Side-chain substitutions in a minibinder against RidA

The site on enamine deaminase RidA from Hyphomicrobiales poses a problem of mixed chemistry. Its helices and loops present nonpolar side chains among amides and charges of both signs, so a binder must cover greasy surface while accommodating polar groups that would otherwise interact with water. The starting design, an 85-residue minibinder, approaches this surface with a beta sheet.

Target sequence: MMLERLNPASAPQPASAYSQAVAHSAGARRLVLSGQIGMTPGGEIVEGLEAQISQAFANFMAIVNAAGLGPEHVVKIVVYMVAGGDVAAYRRIRDKVFGAYPPASTYVVVAGLADPRFLFEVEGEAVG

Starting binder sequence: RRELDLELSDDAGDSADGEVADEFTAPNGRLVVAFFATDSRGRRHFGVVHVDPERPERSRASLDLDGRRFVVDSVSDDRVRLRAR

Computed backbone of the complex, before any changes:
């Protein structure tokens, strides 16, 4: 199944490497992910924002891959960055994860996450 | 600093290089390597390894390929080896 990525000229162009919309056929199997944080599979919260972003995306993609899917199947991500976080670091790592397959994306600055050690969280969905 | 090589191996002795996407030092001194590995169907997977230079045995990887989890097998000055379980 191929996702259709839409960036119409009648809307603003994306400010970075994301899609304004991602469309898919009706009836496709849908994967909805719990939010992923900078925690290793063994339960260690890694130190530092860039490490947490990298680990959170590794967790996110491990779940996508467990469903037999890849980055090209990710429809949407929603990112929660604790205030003071570096959006450029997030964009750099996101762009490496998704490459030619930019998902729809929402980025929100938050006062905190479920544990004060968490600096970054990503949720999303994939289809296929 | 020389780039670290990333090697992935299985029980049959087959190995391949991982494609390093990013490498940086975390505040606790660990070297973080973000990378891609390709599964048997040609699909790229994003993984990460946290290298502890003072305690290499505490290094941790996050990667599943073809239904198998990869773990850190060894760490040297210029190479990290991951092995399928």
């Amino acid at each position: 199944m191929m996702l259709e990525r839409l960036n119409p000229a009648s809307a603003p162009q994306p400010a970075s490497a994301y899609s304004q919309a991602v469309a898919h056929s009706a009836g496709a199997r849908r994967l909805v992910l719990s939010g992923q944080i900078g925690m290793t599979p063994g339960g260690e919260i890694v130190e530092g924002l860039e490490a947490q972003i990298s680990q959170a995306f590794a967790n996110f993609m491990a779940i996508v891959n467990a469903a037999g899917l890849g980055p090209e199947h990710v429809v949407k991500i929603v990112v929660y960055m604790v205030a003071g976080g570096d959006v450029a670091a997030y964009r750099r790592i996101r762009d490496k994860v998704f490459g030619a397959y930019p998902p729809a994306s929402t980025y929100v600055v938050v006062a905190g996450l479920a544990d004060p050690r968490f600096l970054f969280e990503v949720e999303g969905e994939a289809v296929g | 600093r020389r780039e670290l090589d990333l090697e992935l191996s299985d029980d049959a002795g087959d190995s391949a290089d991982g494609e390093v996407a990013d490498e940086f030092t975390a505040p606790n001194g660990r070297l973080v390597v973000a990378f891609f590995a390709t599964d048997s169907r040609g699909r790229r997977h994003f993984g990460v390894v946290h290298v502890d230079p003072e305690r290499p045995e505490r290094s941790r990887a996050s990667l599943d390929l073809d239904g198998r989890r990869f773990v850190v097998d060894s760490v040297s000055d210029d190479r990290v080896r991951l092995r399928a379980r």

All structures and binding effects described here are computed, and experiments would be needed to confirm them. Each mutant is compared with its parent, the best design up to that point, and every substitution is in the binder.

The substitution p.Phe24Val shortens a strand 3 side chain that lies against target Glu50 and Ala51. The mutant is predicted to bind worse. Valine reaches only Glu50, and although binder Val32 picks up Ala51, this apparently does not replace the coverage given by the ring.

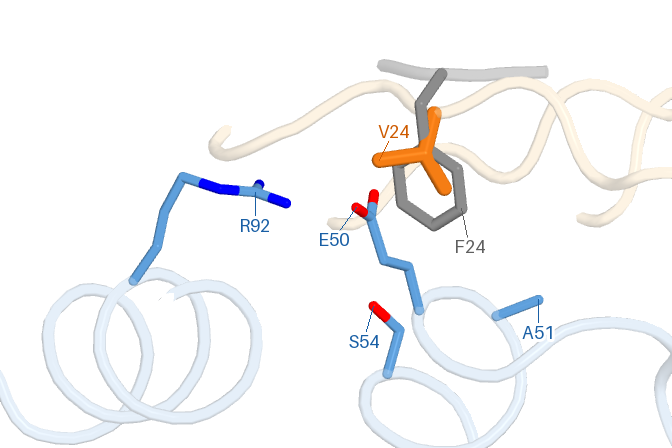
The p.Phe24Val site, with the old side chain in gray, the new one in orange, and target Glu50, Ala51, Ser54 and Arg92 in blue. Throughout, dashed lines are the polar contacts of just the one model drawn; the discussion ignores those that don't recur across predictions.

The combination p.Phe36Trp + p.Phe46Tyr + p.Ser62Phe enlarges residues on strands 4, 5 and 6. Binder Phe36 rests on target Lys96 and Val97, Phe46 covers target Phe57, Ala58, Met61 and Val97, and Ser62 touches target Pro41 and hydrogen bonds to Gln55. Predicted binding is about the same, and the parent is kept. Tryptophan hydrogen bonds to the Lys96 backbone but leaves Val97, tyrosine retains the nonpolar patch, and the new phenylalanine trades a hydrogen bond for packing against target Thr40, Pro41 and Gln55. Gains and losses may cancel.

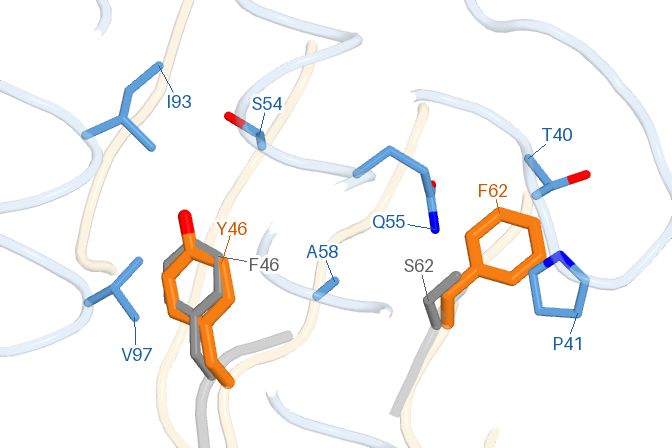
The p.Phe46Tyr and p.Ser62Phe sites with target Thr40, Pro41, Gln55, Ala58 and Val97.

In p.Arg30Asn + p.Phe36Val, strand 4 changes at an arginine paired with target Glu44 and at the ring on target Lys96 and Val97. The mutant is predicted to bind much as the parent does and is not retained. Asparagine finds no lasting partner and valine only grazes Lys96, suggesting that neither original contact is essential.

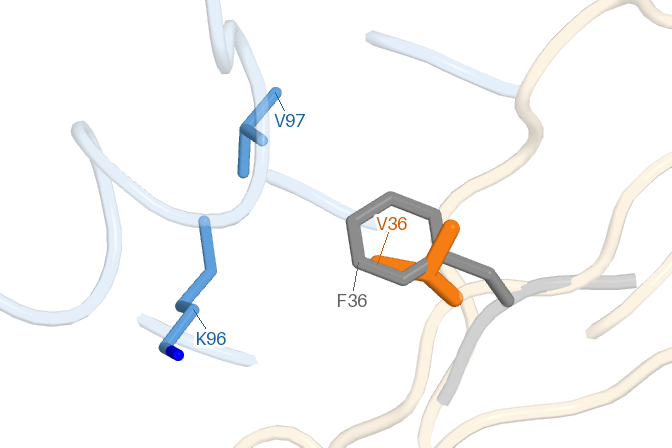
The p.Phe36Val site beside target Lys96 and Val97.

The mutant p.Asp22Tyr + p.Phe24Arg + p.Arg69Val replaces a strand 3 aspartate that forms salt bridges with target Arg92 and Lys96, the ring over target Glu50 and Ala51, and a loop arginine that brushes target Pro41. It is predicted to bind worse. Tyrosine gives up the salt bridges for a hydrogen bond to target Ser54 and contact with Ile93, while valine makes no stable contact. Binder Arg24 pairs with Glu50 but also approaches Arg92, so repulsion may offset the new attraction.

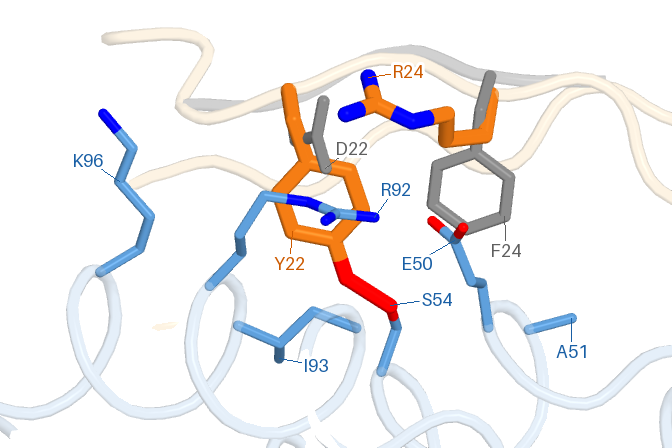
The p.Asp22Tyr and p.Phe24Arg sites with target Glu50, Ser54, Arg92, Ile93 and Lys96.

Taken alone, p.Ser62Phe replaces the serine that meets target Pro41 and Gln55. Predicted binding is worse. The ring again lies on target Thr40, Pro41 and Gln55 without the hydrogen bond, while binder Asp22 and Arg43 lose contacts. The added packing seems a poor exchange, which the accompanying substitutions may have masked earlier.

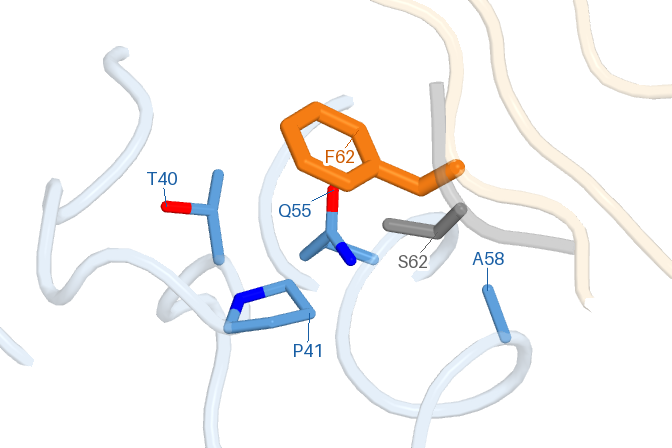
The p.Ser62Phe site with target Thr40, Pro41, Gln55 and Ala58.

The set p.Ala21Gln + p.Asp22Ser + p.Arg43Glu involves strands 3 and 5. Binder Ala21 makes a backbone hydrogen bond to target Lys96, Asp22 pairs with target Arg92 and Lys96, and Arg43 lies along a target loop, bonding to the Gly68 backbone and pairing with nearby Glu72. This mutant is predicted to bind far worse. It cannot be placed reliably on the target, so its contacts are unknown, but removing one complementary charge and reversing another is a plausible cause.

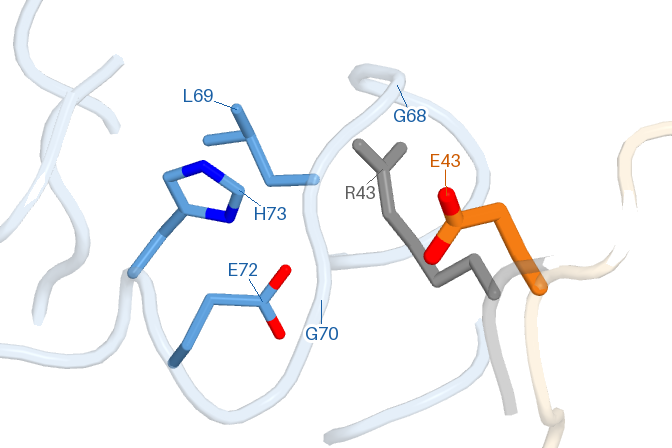
The p.Arg43Glu site with target Gly68, Leu69, Gly70 and Glu72.

With p.Pro27Asp, an acid replaces a loop proline that rests on target Glu47 and Gly48. The prediction is for worse binding. Aspartate keeps only a marginal contact with Gly48, and probably suffers both from lost packing and from bringing negative charge toward an acidic loop.

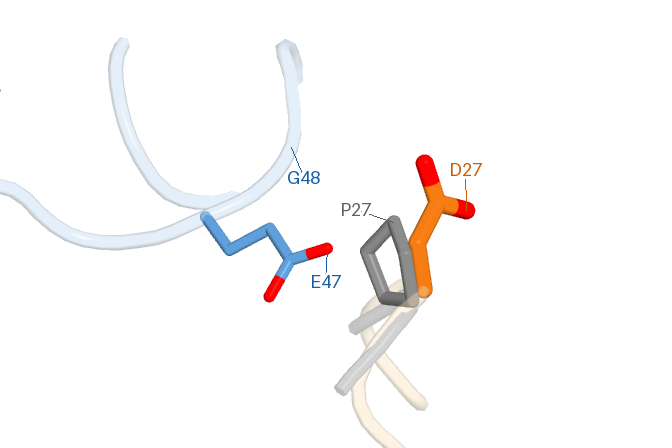
The p.Pro27Asp site beside target Glu47 and Gly48.

On strand 5, p.His50Met exchanges a histidine that touches target Val46 and hydrogen bonds to Gln55. The mutant is predicted to bind far worse. Methionine contacts target Val46 and Ala51 but makes no such bond, and binder Val48 shifts from target Gln55 to Ser54. Nonpolar contact appears unable to stand in for the polar interaction.

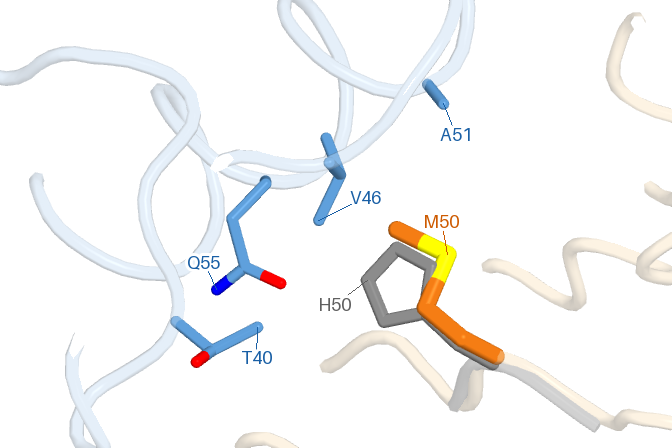
The p.His50Met site with target Thr40, Val46, Ala51 and Gln55.

On the same strand, p.His45Gln alters a histidine that lies against target Asn65 and hydrogen bonds to it. Predicted binding is essentially unchanged, and the parent stays. Glutamine preserves both interactions, suggesting that an amide can do the work of the imidazole here.

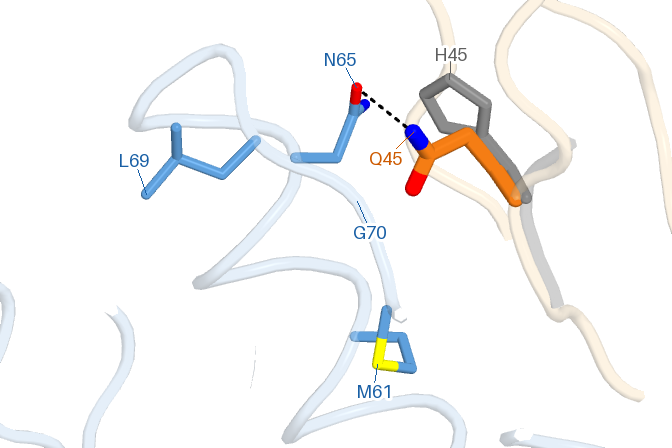
The p.His45Gln site with target Met61, Asn65, Leu69 and Gly70.

The substitution p.Ser9Ile falls on strand 1, where the serine has no persistent contact with the target. This mutant is predicted to bind better and becomes the parent. Isoleucine also lacks a partner, so the contacts do not explain the gain, though its preference for beta strands might help the fold.

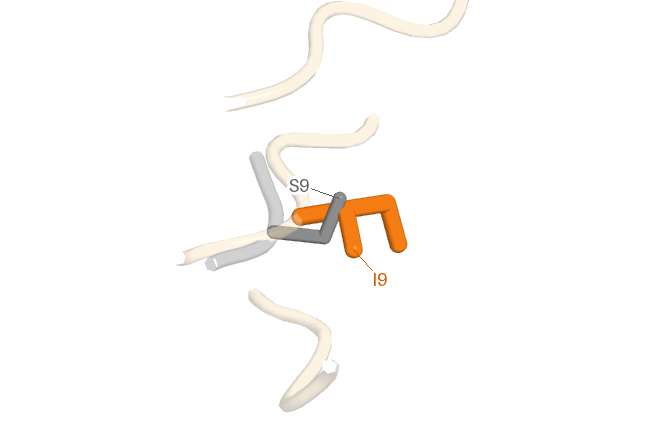
The p.Ser9Ile site, with no target residue near enough to be drawn.

The pair p.Asn28Asp + p.His50Ile changes a loop asparagine that touches target Glu47 and the histidine bonded to target Gln55. Binding is predicted to be far worse. Aspartate sets a like charge beside Glu47, and isoleucine keeps target Val46 but loses the hydrogen bond. Either could contribute, although the methionine mutant suggests that losing the histidine may be enough.

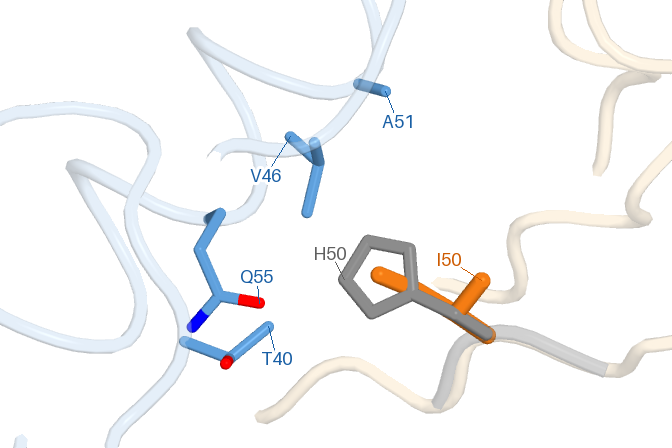
The p.His50Ile site with target Thr40, Val46, Ala51 and Gln55.

In p.Ala26Phe + p.Arg44Tyr + p.Phe46Arg, the original alanine only skims target Glu47 and Ala51, and the arginine target Asn65 and Pro71, whereas the phenylalanine covers target Phe57, Ala58, Met61 and Val97. The mutant is predicted to bind far worse, and no dependable bound arrangement emerges. Placing a charge on the nonpolar patch is the likeliest cause, though it is not tested separately.

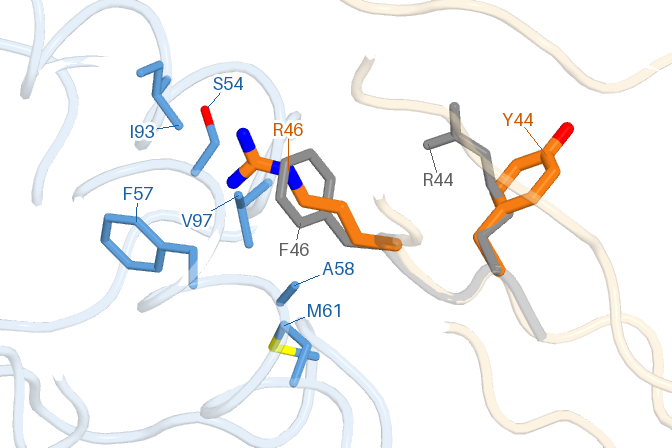
The p.Phe46Arg and p.Arg44Tyr sites, overlaid on the parent's pose, with target Phe57, Ala58, Met61 and Val97.

On strand 6, p.Arg60Ser shortens an arginine that lightly touches target Glu44. Predicted binding hardly differs, and the parent is kept. Serine sits at the fringe of target Thr40 and Glu44, consistent with a peripheral role. Binder Arg43 also loses its salt bridge to target Glu72, without evident cost.

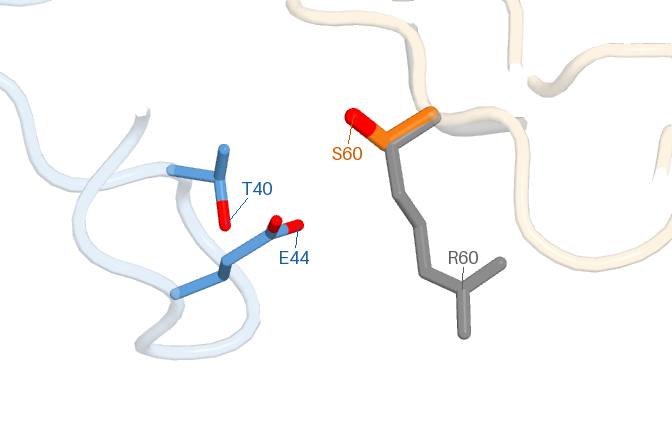
The p.Arg60Ser site beside target Thr40 and Glu44.

The mutant p.Arg43Glu + p.His50Phe replaces the arginine engaging target Gly68, Leu69 and Glu72, together with the histidine at target Val46 and Gln55. It is predicted to bind far worse. Its position on the target is too uncertain to assign contacts, but glutamate could repel Glu72, and a phenyl ring lacks the hydrogen-bonding nitrogens of histidine.

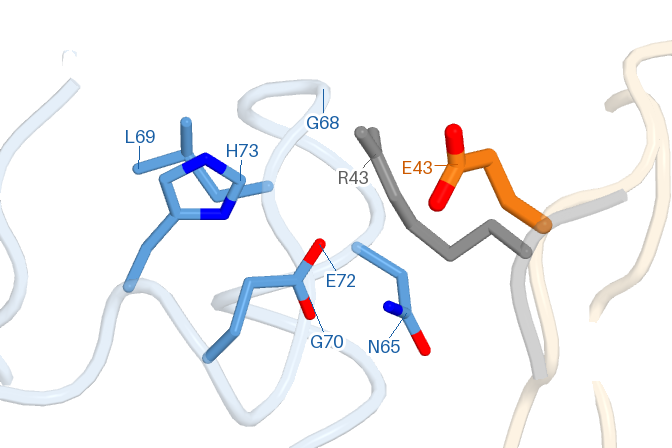
The p.Arg43Glu site with target Asn65, Gly68, Leu69 and Glu72.

In p.Asp22Glu + p.Phe24Arg, the acid paired with target Arg92 and Lys96 is lengthened and the ring on target Glu50 and Ala51 is replaced. Far worse binding is predicted. Binder Glu22 keeps only the Arg92 salt bridge and comes close to Glu50, while binder Arg24 pairs with Glu50 and comes close to Arg92. These neighboring, opposite target charges seem to make it hard for a long charged side chain to reach one without meeting the other.

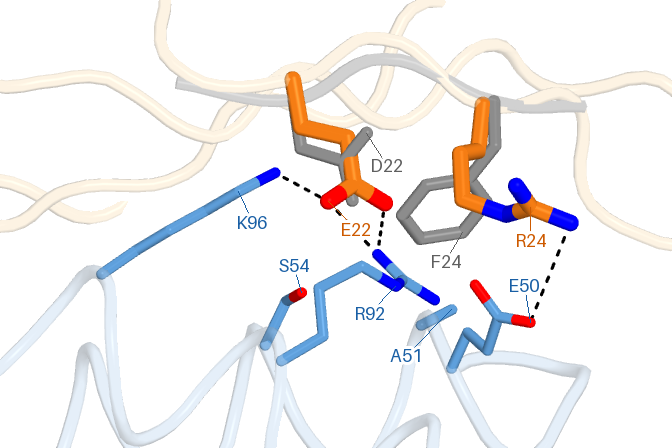
The p.Asp22Glu and p.Phe24Arg sites with target Glu50, Ala51, Arg92 and Lys96.

The pair p.Ala34Leu + p.Val49Ala alters residues on strands 4 and 5, neither in regular contact with the target. The mutant is predicted to bind better, and both substitutions are carried forward. Leucine reaches target Ser54 and Ile93, the new alanine stays out of contact, and binder Phe36 leaves target Lys96. Filling unused space with leucine is a reasonable explanation, although the two effects are not separated.

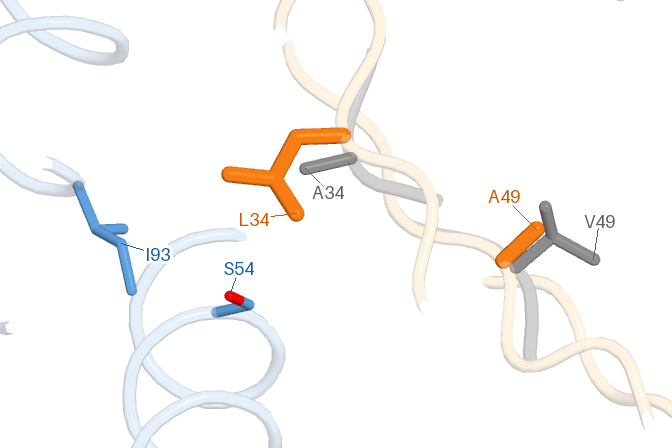
The p.Ala34Leu and p.Val49Ala sites with target Ser54 and Ile93.

The set p.Asp11Ala + p.Arg60Ser + p.Ala61Val changes a loop aspartate and a strand 6 alanine, both without stable target partners, and an arginine that in this parent pairs with target Glu44. Better binding is predicted, and this mutant becomes the parent. Serine only brushes target Thr40 and Glu44, and the other two remain out of contact. Elsewhere, binder His50 gains target Ala51, and binder Asp22 regains its salt bridge to target Arg92 while losing packing on Lys96. Since p.Arg60Ser alone was neutral in an earlier parent, an indirect effect of the other substitutions is possible.

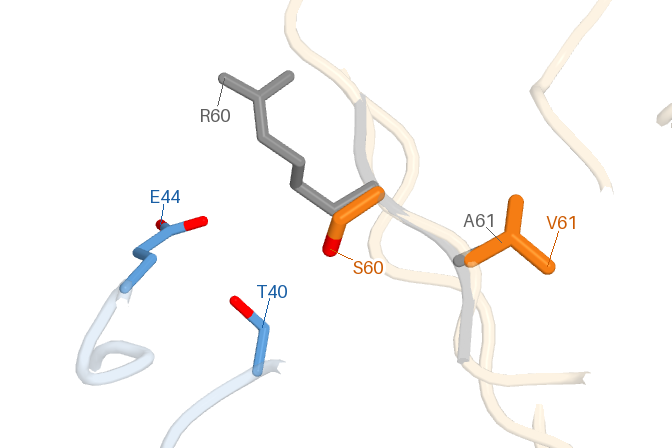
The p.Arg60Ser and p.Ala61Val sites with target Thr40 and Glu44.

The combination p.Ala21Gln + p.Val48Trp + p.His50Tyr enlarges the alanine at target Lys96, the valine on target Ser54 and Ala58, and the histidine at target Val46, Ala51 and Gln55. The mutant is predicted to bind far worse. Glutamine preserves the Lys96 contacts and tryptophan adds packing on Gln55, but tyrosine lies on target Thr40 and Val46 without the hydrogen bond, and binder Leu34 loses target Ile93. The missing bond and crowding may both contribute.

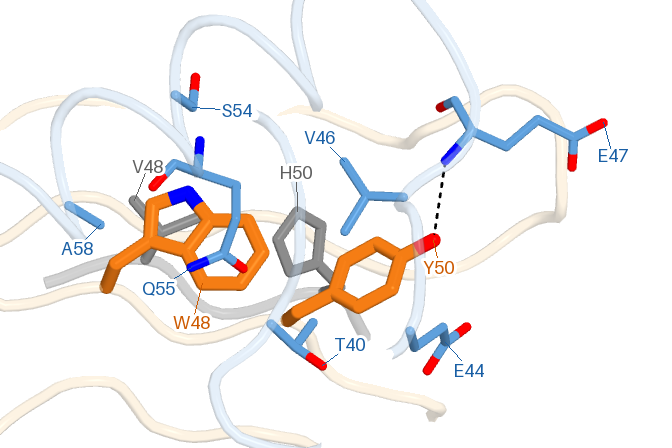
The p.His50Tyr and p.Val48Trp sites with target Thr40, Val46, Ser54, Gln55 and Ala58.

In p.Leu34Pro + p.His50Thr, the leucine on target Ser54 and Ile93 changes along with the histidine bonded to target Gln55. Predicted binding is far worse. Proline scarcely reaches Ser54, and threonine makes only faint contact with target Val46 and Gln55. Both seem too short, and proline, lacking a backbone NH, may also disturb the sheet.

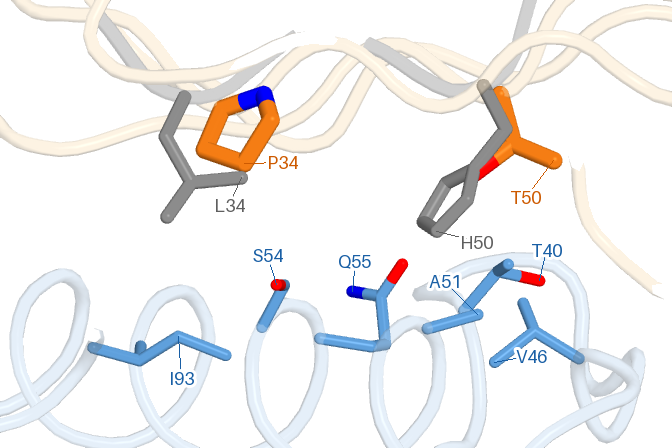
The p.His50Thr and p.Leu34Pro sites with target Val46, Ala51, Ser54, Gln55 and Ile93.

The best design overall carries p.Ser9Ile + p.Asp11Ala + p.Ala34Leu + p.Val49Ala + p.Arg60Ser + p.Ala61Val. It is predicted to bind far better than the starting design, and its interface is modelled with confidence.

Final binder sequence: RRELDLELIDAAGDSADGEVADEFTAPNGRLVVLFFATDSRGRRHFGVAHVDPERPERSSVSLDLDGRRFVVDSVSDDRVRLRAR

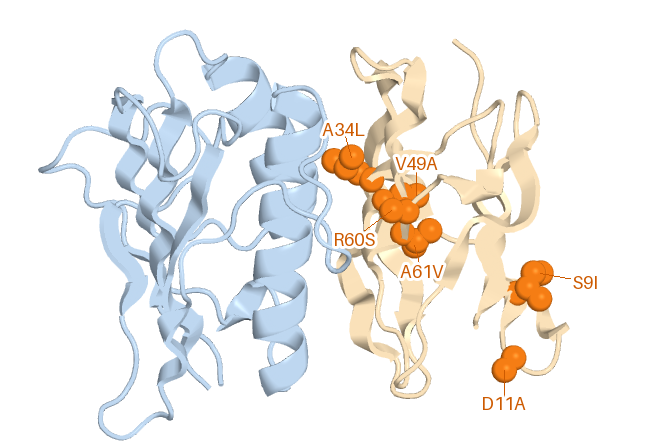
The whole final complex, with the target in pale blue, the binder in pale orange and the side chains that differ from the start as orange spheres.

The predictions favor a nonpolar center on the binder's sheet: an aromatic ring at position 46 over target Phe57, Ala58, Met61 and Val97, a compact valine at 48, and a leucine at 34 reaching target Ser54 and Ile93. Around it, they favor phenylalanine at 24 over target Glu50 and Ala51, proline at 27 against target Gly48, and hydrogen bonds to target Gln55 from binder His50 and Ser62. Every mutant lacking His50 is predicted to bind far worse, whereas position 45 accepts either histidine or glutamine opposite target Asn65. Binder Asp22 near target Arg92 and binder Arg43 near target Glu72 also appear worth keeping, though they change only in combinations. Substitutions outside the interface can improve predicted binding too. The changes to avoid are trading the Gln55 hydrogen bonds for packing, putting charge on the nonpolar patch, and placing like charges beside target Glu47, Glu50, Glu72 or Arg92.